Scientist: How can a nanobody cover exposed nonpolar side chains while satisfying the acids and bases among them? That is the problem on this largely helical face of a bacterial universal stress protein.

The target: MYHRILVAVENSEADRAILAHVARLAKLTGAELLLVHVADGWAARHFDELKLRESEEMKADRAYLEELRRDLTSQGFTVEARLALGDPATELIKAAADQHADLIAMSTHGHRFISDVLHGATADRVRHLVKIPVLLLRAQ

The starting nanobody: DVQLQASGGGSVQAGGSLRLSCVASQNISGAVIVGWYRQVPGSQRERVALILGDLPFYAGSVEGRFTISRDNAKNSIYLQMNNLKPEDSAVYYCRALQGRAYWGQGTQVTVSS

Co-folded model of the target and the binder:
């Protein structure tokens, strides 16, 4: 059914549930995994245009993605990881198209915190703009 | 930074059991992946077991004999090792991925035939 699953990771504890869920799904389907984190902020959004150097946050995000990729690969999954820069919804949609994903998996957060509202807006935009299935997993 | 302290190693005869413990200096309940690795001198460090979220994975050589668990309330990661074999002899290292990877200094396990 699914051959290539894009997993949006946040570099937060919410990644625990979504990564475990998608790992189970990939075992059942034989799907490949594409881990994407979108670094958002003024520097990230203007990185290429202004030829900026990577921030310490972006470096940490790359290291986190590589650790995830390494761990999942060690379990027999076919995994690639990508740090995207810019608007989360836009970059996730682009990554899914570029890499021919047939599922996008995302964490959603309850509206208990302000940051949870912002993450919900990204998921809402993605599911309204893509034509492939979107799996939304509520983070605890 | 998070510091991990591995303990519970020792010498045991083949067929015996040991329980390894790994205690973190700070809260690791947010760690996305926790695990145990082992290394024999002259070889690369190899994965023994890890927990991704609530999903455990095991190396084929230890499946059915070892059990990994975590106790977030105690900031601890455990490895129950049953039916030990001489080839299980190694230094065992715990690891937690919480933003970055943190490693323990290791505990020696020696299994005699």
């Amino acid at each position: 059914m699914y051959h290539r699953i894009l997993v949006a990771v946040e570099n937060s504890e919410a990644d625990r549930a979504i990564l475990a869920h998608v790992a189970r799904l990939a075992k059942l389907t034989g799907a490949e995994l594409l881990l994407v984190h979108v670094a958002d902020g003024w520097a990230a959004r203007h990185f290429d245009e202004l030829k900026l150097r990577e921030s310490e946050e972006m470096k940490a995000d790359r290291a986190y993605l590589e650790e995830l990729r390494r761990d999942l690969t060690s379990q027999g999954f076919t995994v690639e990881a990508r740090l995207a820069l810019g608007d989360p919804a836009t970059e996730l949609i682009k990554a899914a198209a570029d890499q021919h994903a047939d599922l996008i998996a995302m964490s959603t957060h309850g509206h208990r915190f302000i940051s949870d509202v912002l993450h919900g807006a990204t998921a809402d935009r993605v599911r309204h703009l893509v034509k492939i299935p979107v799996l939304l997993l509520r983070a605890q | 930074d998070v510091q991990l302290q591995a303990s519970g190693g020792g010498s045991v005869q083949a067929g015996g059991s040991l329980r390894l413990s790994c205690v973190a200096s700070q809260n690791i309940s947010g760690a996305v992946i926790v695990g145990w690795y082992r290394q024999v001198p002259g070889s690369q460090r190899e994965r023994v077991a890890l927990i991704l979220g609530d999903l455990p994975f095991y190396a084929g050589s230890v499946e059915g004999r070892f059990t990994i668990s975590r106790d977030n309330a105690k900031n601890s990661i455990y490895l129950q090792m049953n039916n030990l074999k001489p080839e299980d002899s190694a230094v065992y290292y715990c690891r937690a991925l919480q933003g970055r990877a943190y490693w323990g200094q290791g505990t020696q396990v020696t299994v005699s035939s």

Colleague: All structures and binding effects here come from evaluating modelled interfaces, not from measurement. Numbering is sequential along each chain, and the starting design is our initial reference.

Scientist: Binder L55 in CDR2 touches target R24, and L97 in CDR3 touches target Y64, E67 and L68. L55→R with L97→Y would impair recognition. True?

Colleague: True, the predicted loss is large. No reliable pose emerges. Charge repulsion at R24 or crowding by tyrosine could be responsible.

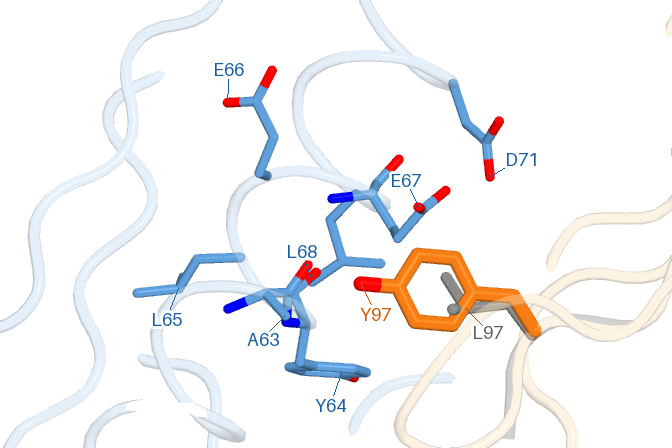
L97→Y overlaid on the earlier pose near target Y64, E67 and L68, with old side chains gray, new ones orange and target residues blue. Only one of the repeated predictions is pictured each time, with dashes for its possible hydrogen bonds; only those that persist from model to model count as bonds in the text.

Scientist: Binder R95 in CDR3 forms salt bridges with target E67 and D71. Would swapping in R95→V be an upgrade?

Colleague: No, a large predicted downgrade, with no dependable pose. Valine cannot pair with those acids, which suggests the bridges anchor the complex.

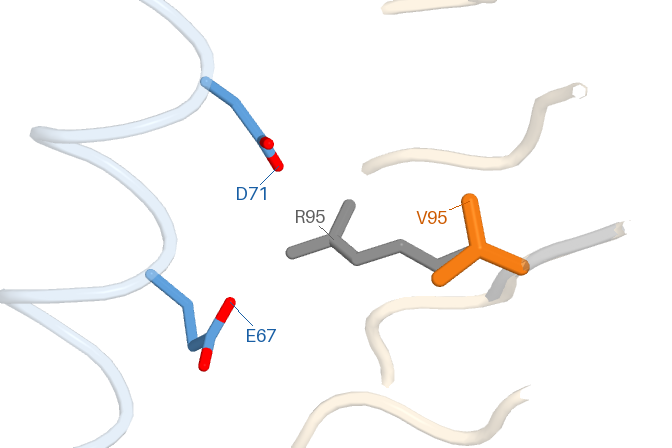
R95→V overlaid on the earlier pose, beside target E67 and D71.

Scientist: Binder F57 in CDR2 rests against target Q75 and F77. Verdict on F57→M?

Colleague: Beneficial in the prediction, so it becomes the reference. Methionine keeps only Q75, but binder R47 gains target S74, and binder R70 moves away from the like-charged target R16. A flexible side chain may let the nanobody settle better.

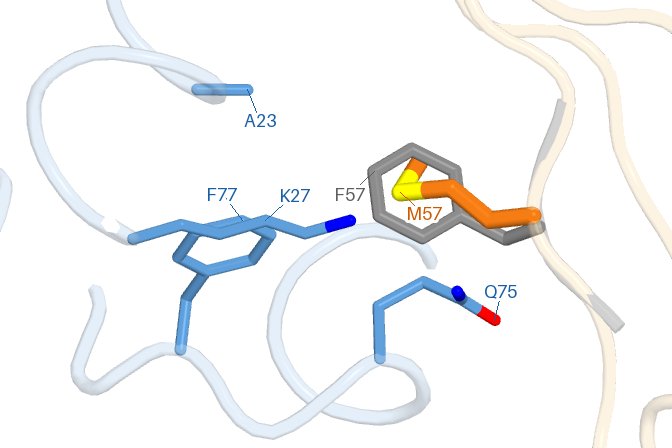
F57→M with target Q75 and F77.

Scientist: Binder V32 in CDR1 touches target D15 and R16, while L97 sits by target Y64, E67 and L68. Would I regret ordering V32→P with L97→D?

Colleague: Probably; predicted binding is far worse, and the placement is uncertain. Proline may distort the loop, or aspartate may be repelled by E67.

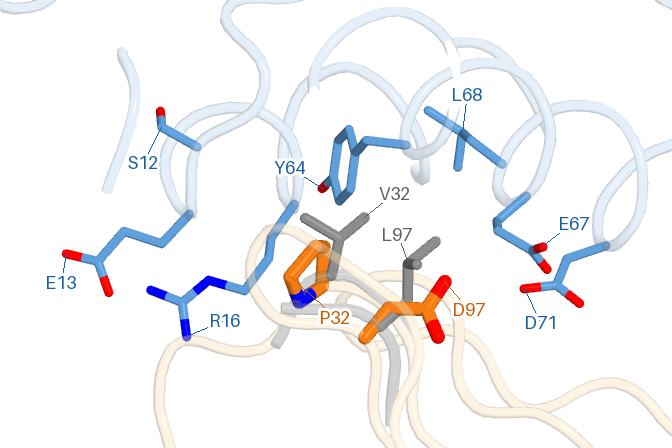
V32→P and L97→D overlaid on the earlier pose, near target R16, Y64 and E67.

Scientist: With binder V32 on target D15 and R16, and binder L55 on target R24, V32→K plus L55→W would impair recognition. True?

Colleague: True, severely so in the prediction. No trustworthy pose forms. Lysine might repel R16, but the two effects cannot be separated.

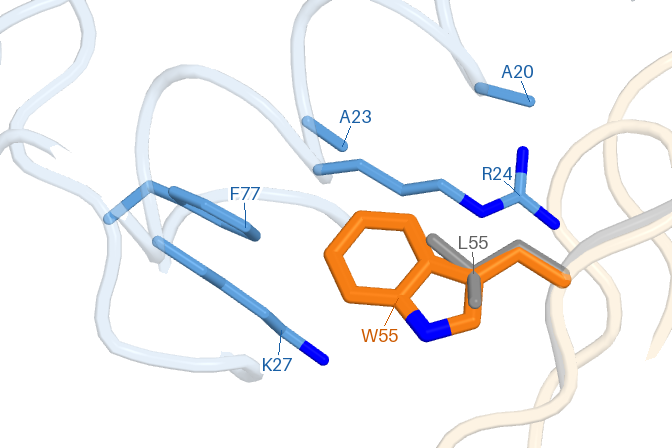
L55→W overlaid on the earlier pose, near target A23, R24 and K27.

Scientist: Suppose L55→Q alone replaces that leucine against target R24. An upgrade?

Colleague: No, a steep predicted downgrade. Glutamine still touches R24 and adds a hydrogen bond, but binder R70 again approaches target R16. That repulsion may outweigh a bond that has to compete with water.

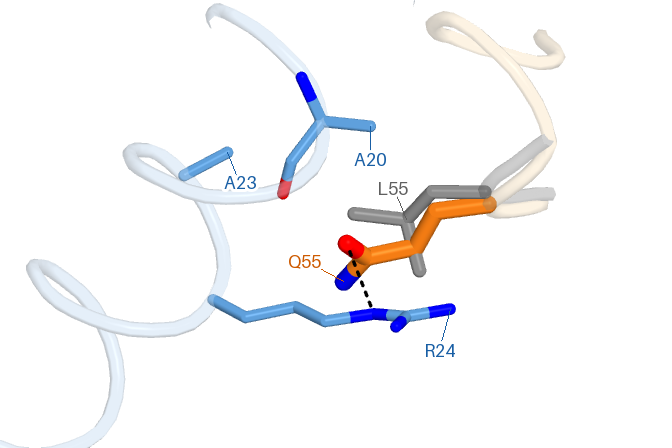
L55→Q with target A20, A23 and R24.

Scientist: Binder G53 in CDR2 only grazes target R16 and A20. Verdict on G53→L?

Colleague: Strongly detrimental, as predicted, with no settled pose. Perhaps leucine lacks room in this arrangement.

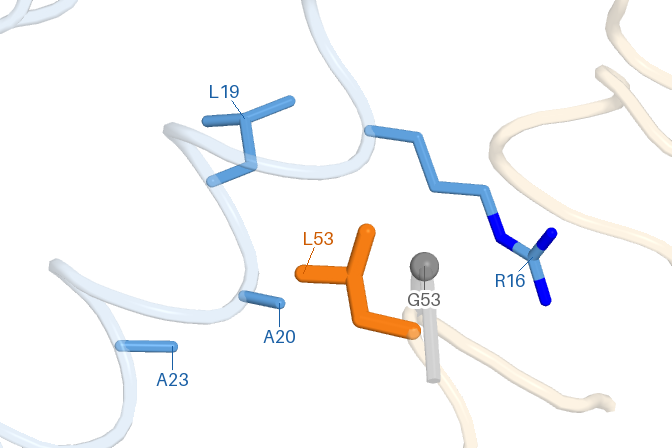
G53→L near target R16, L19 and A20.

Scientist: Would I regret G53→L together with L55→W, replacing the glycine near target R16 and A20 and the leucine on target R24?

Colleague: No, predicted binding improves, making this the reference. The pose shifts. L53 contacts target R16 and L19, its backbone hydrogen-bonding to R16, and W55 covers target A23, K27, Q75 and F77. Binder V32 gains target Y64 and L68, and binder I33 meets E67, while binder Y37 and R47 lose hydrogen bonds. Since G53→L alone fares badly, the leucine apparently needs the shifted pose that comes with this pairing.

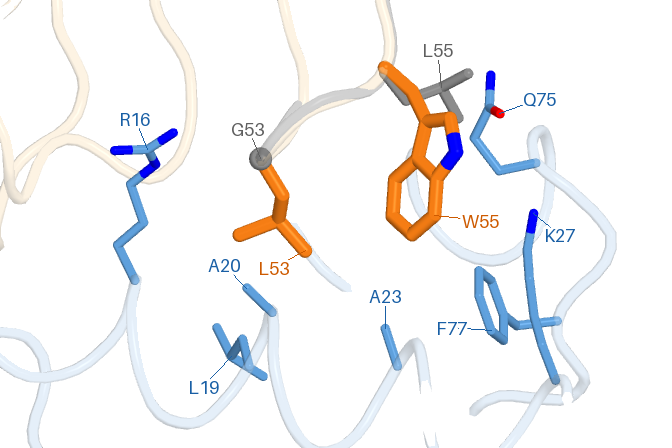
G53→L and L55→W, with the old binder overlaid on the new pose, near target R16, L19, K27 and F77.

Scientist: In CDR1, the backbone of binder S29 hydrogen-bonds to target R16, and G30 brushes target E13 and R16. S29→F with G30→S would impair recognition. True?

Colleague: True, by a wide predicted margin. F29 finds no lasting contact and S30 merely skims R16. Salt bridges from binder R47 to target E67 and binder D54 to target R24 disappear, suggesting a disturbance beyond this loop.

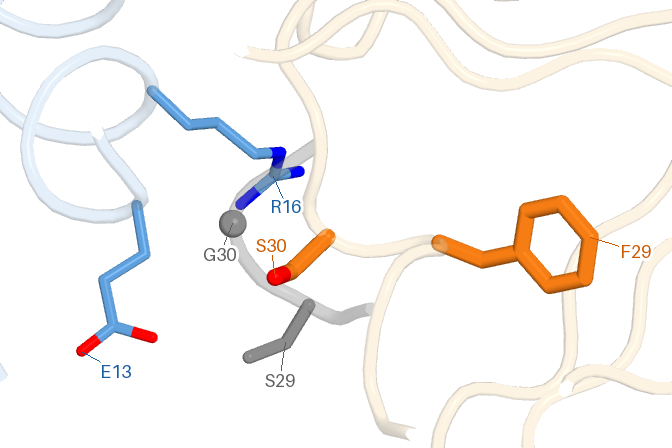
S29→F and G30→S with target E13 and R16.

Scientist: Binder I33 in CDR1 leans on target E67, while A101 in CDR3 has no consistent contact. Would I33→S with A101→V be an upgrade?

Colleague: Yes, a predicted upgrade and our new reference. S33 hydrogen-bonds to target D71, and V101 nestles against target A63, Y64 and E67. Binder A31 takes over the backbone bond to R16 from S29, and binder L53 gains A20, though binder R47 loses its bridge to E67. A hydroxyl beside an acid and extra nonpolar coverage could both help.

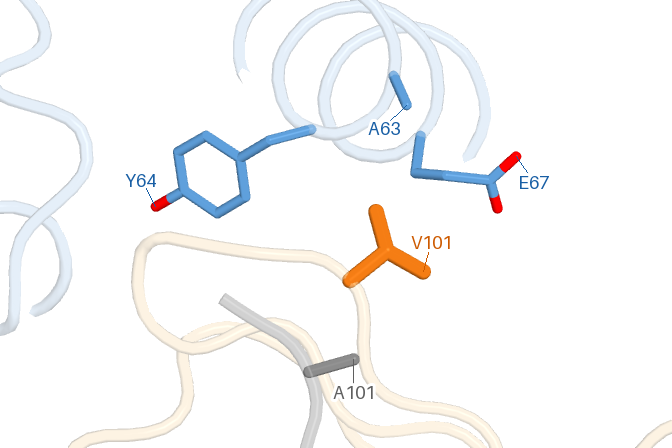
A101→V with target A63, Y64 and E67.

Scientist: Binder G30 skims target E13 and R16, and Q98 in CDR3 lies against E13. Verdict on G30→Q with Q98→N?

Colleague: Neutral in the prediction, so the reference stands. Q30 gains E13 while the shorter N98 nearly loses it, so the changes may cancel.

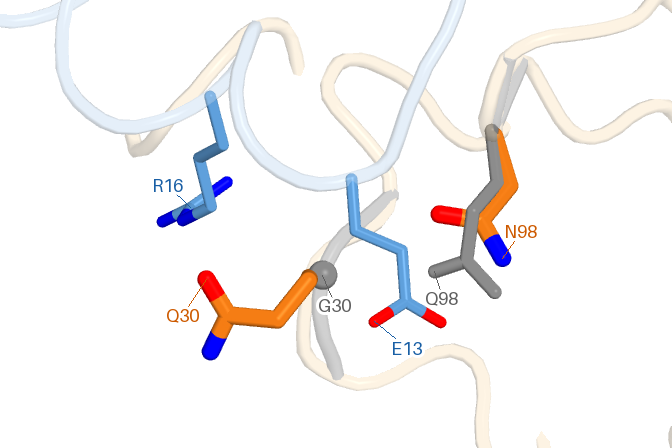
G30→Q and Q98→N with target E13 and R16.

Scientist: Binder L97 contacts target Y64, E67 and L68, and R100 in CDR3 brushes target A60 and Y64. Would I regret L97→I with R100→W?

Colleague: Probably; predicted binding gets worse. W100 meets A60, but I97 loses L68 and binder V101 loses A63. Isoleucine's earlier branching may fit less well, though tryptophan could also displace the loop.

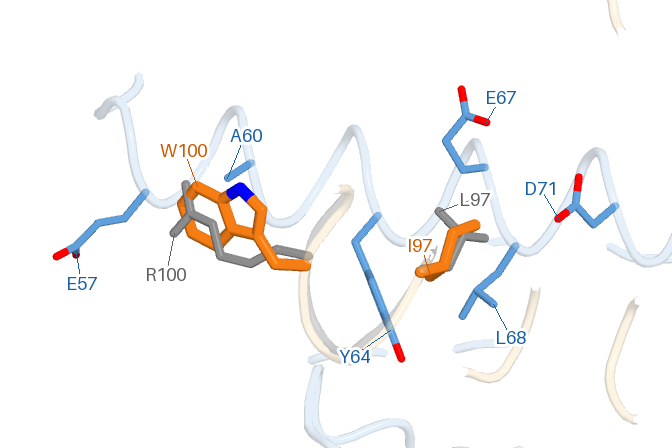
L97→I and R100→W with target A60, Y64, E67 and L68.

Scientist: Binder L53 covers target R16, L19 and A20, and G99 in CDR3 grazes target N11, S12 and Y64. L53→H with G99→S would impair recognition. True?

Colleague: True, the predicted drop is large, leaving no credible pose. A polar ring may suit L19 and A20 poorly, or the loop may need glycine.

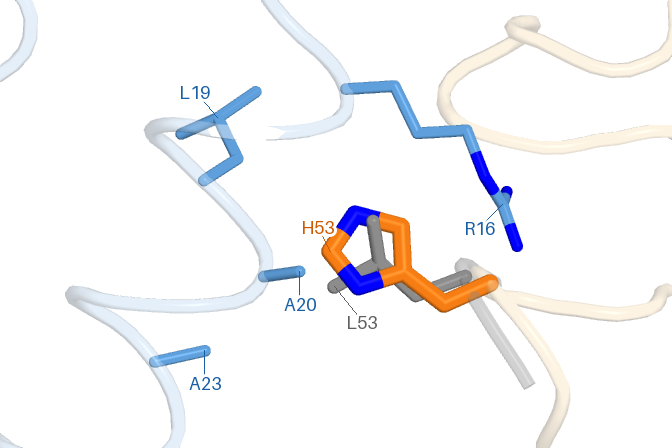
L53→H overlaid on the earlier pose, near target R16, L19 and A20.

Scientist: Binder V32 touches target D15, R16, L19 and L68, with L53 on R16, L19 and A20. Would V32→I with L53→G be an upgrade?

Colleague: No, a major predicted downgrade. I32 loses D15, G53 hardly reaches R16, and binder W55 loses target K27 and F77. Removing leucine plausibly undermines the tryptophan's placement, although isoleucine may contribute.

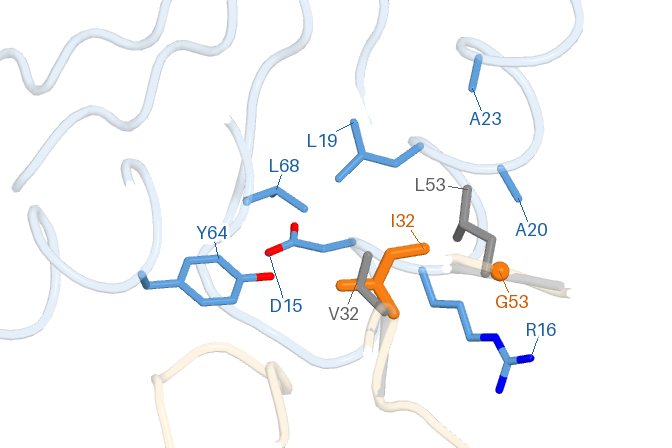
V32→I and L53→G with target D15, R16, L19 and A20.

Scientist: Binder D54 in CDR2 now forms a salt bridge with target R16. Verdict on D54→H?

Colleague: Predicted to be neutral, so we keep the reference. Histidine makes only glancing contact with R16, and binder W55 trades its backbone bond to target Q75 for packing. The bridge seems dispensable.

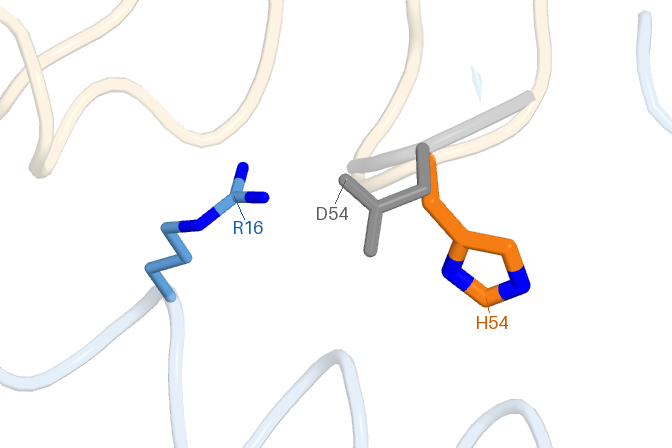
D54→H with target R16.

Scientist: Would I regret L53→H with Q98→H, given binder L53 on target R16, L19 and A20, and Q98 on target E13?

Colleague: Probably; predicted binding falls sharply, with no convincing pose. Histidine at 53 is again a suspect, but it is never tested alone.

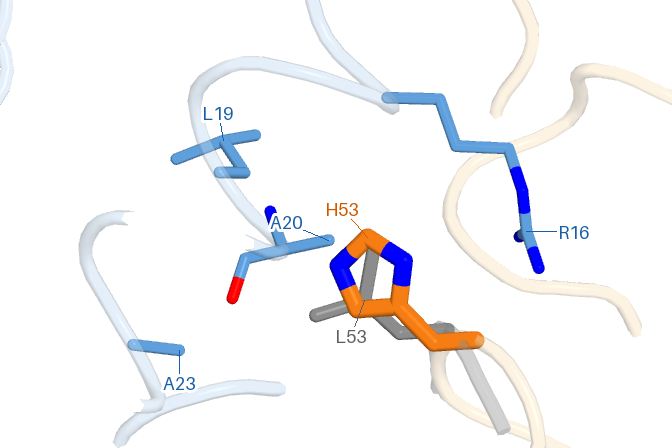
L53→H overlaid on the earlier pose, beside target R16, L19 and A20.

Scientist: Binder W55 contacts target A23, K27 and F77, and its backbone bonds to target Q75. W55→R would impair recognition. True?

Colleague: Not true; predicted recognition stays steady, and the reference is unchanged. Arginine loses that packing and sits near the like-charged K27, while binder L53 loses its backbone bond to R16. The contacts don't explain this tolerance.

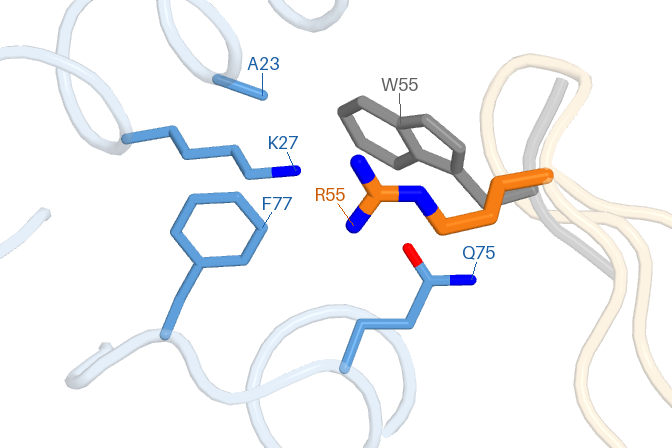
W55→R with target A23, K27, Q75 and F77.

Scientist: Which design comes out best overall?

Colleague: The one carrying I33→S, G53→L, L55→W, F57→M and A101→V. Its modelled interface is confident, and its predicted binding is far better than the start's.

Its sequence: DVQLQASGGGSVQAGGSLRLSCVASQNISGAVSVGWYRQVPGSQRERVALILLDWPMYAGSVEGRFTISRDNAKNSIYLQMNNLKPEDSAVYYCRALQGRVYWGQGTQVTVSS

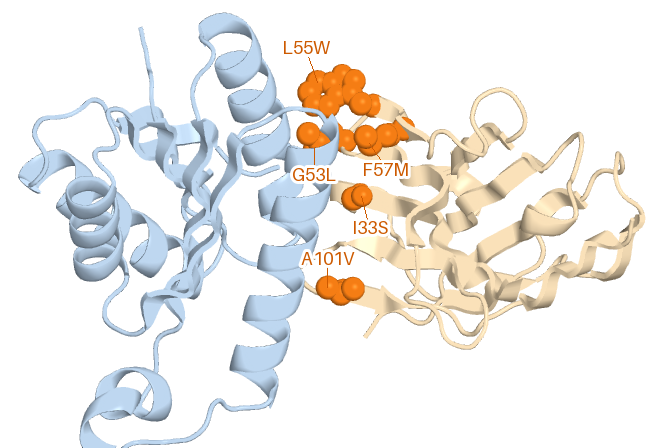
The final complex, with the target pale blue, the binder pale orange and side chains differing from the start as orange spheres.

Scientist: So what does this target want?

Colleague: The predictions favor arginine at binder 95 for target E67 and D71, and flexible methionine at 57 beside target Q75. They favor leucine at 53 over target R16, L19 and A20 once the pose has shifted. That shift comes with tryptophan at 55, although arginine is then tolerated there. A small hydroxyl at 33 facing target D71 and valine at 101 against target Y64 are favored as a pair.

Valine at binder 32 and leucine at 97 look worth keeping for target L68 and its neighbors, though neither is changed alone. The acid at 54 appears optional. The predictions argue against removing R95, putting glutamine at 55 in the earlier pose, or adding leucine at 53 by itself, and more tentatively against histidine or glycine at 53 in the shifted pose.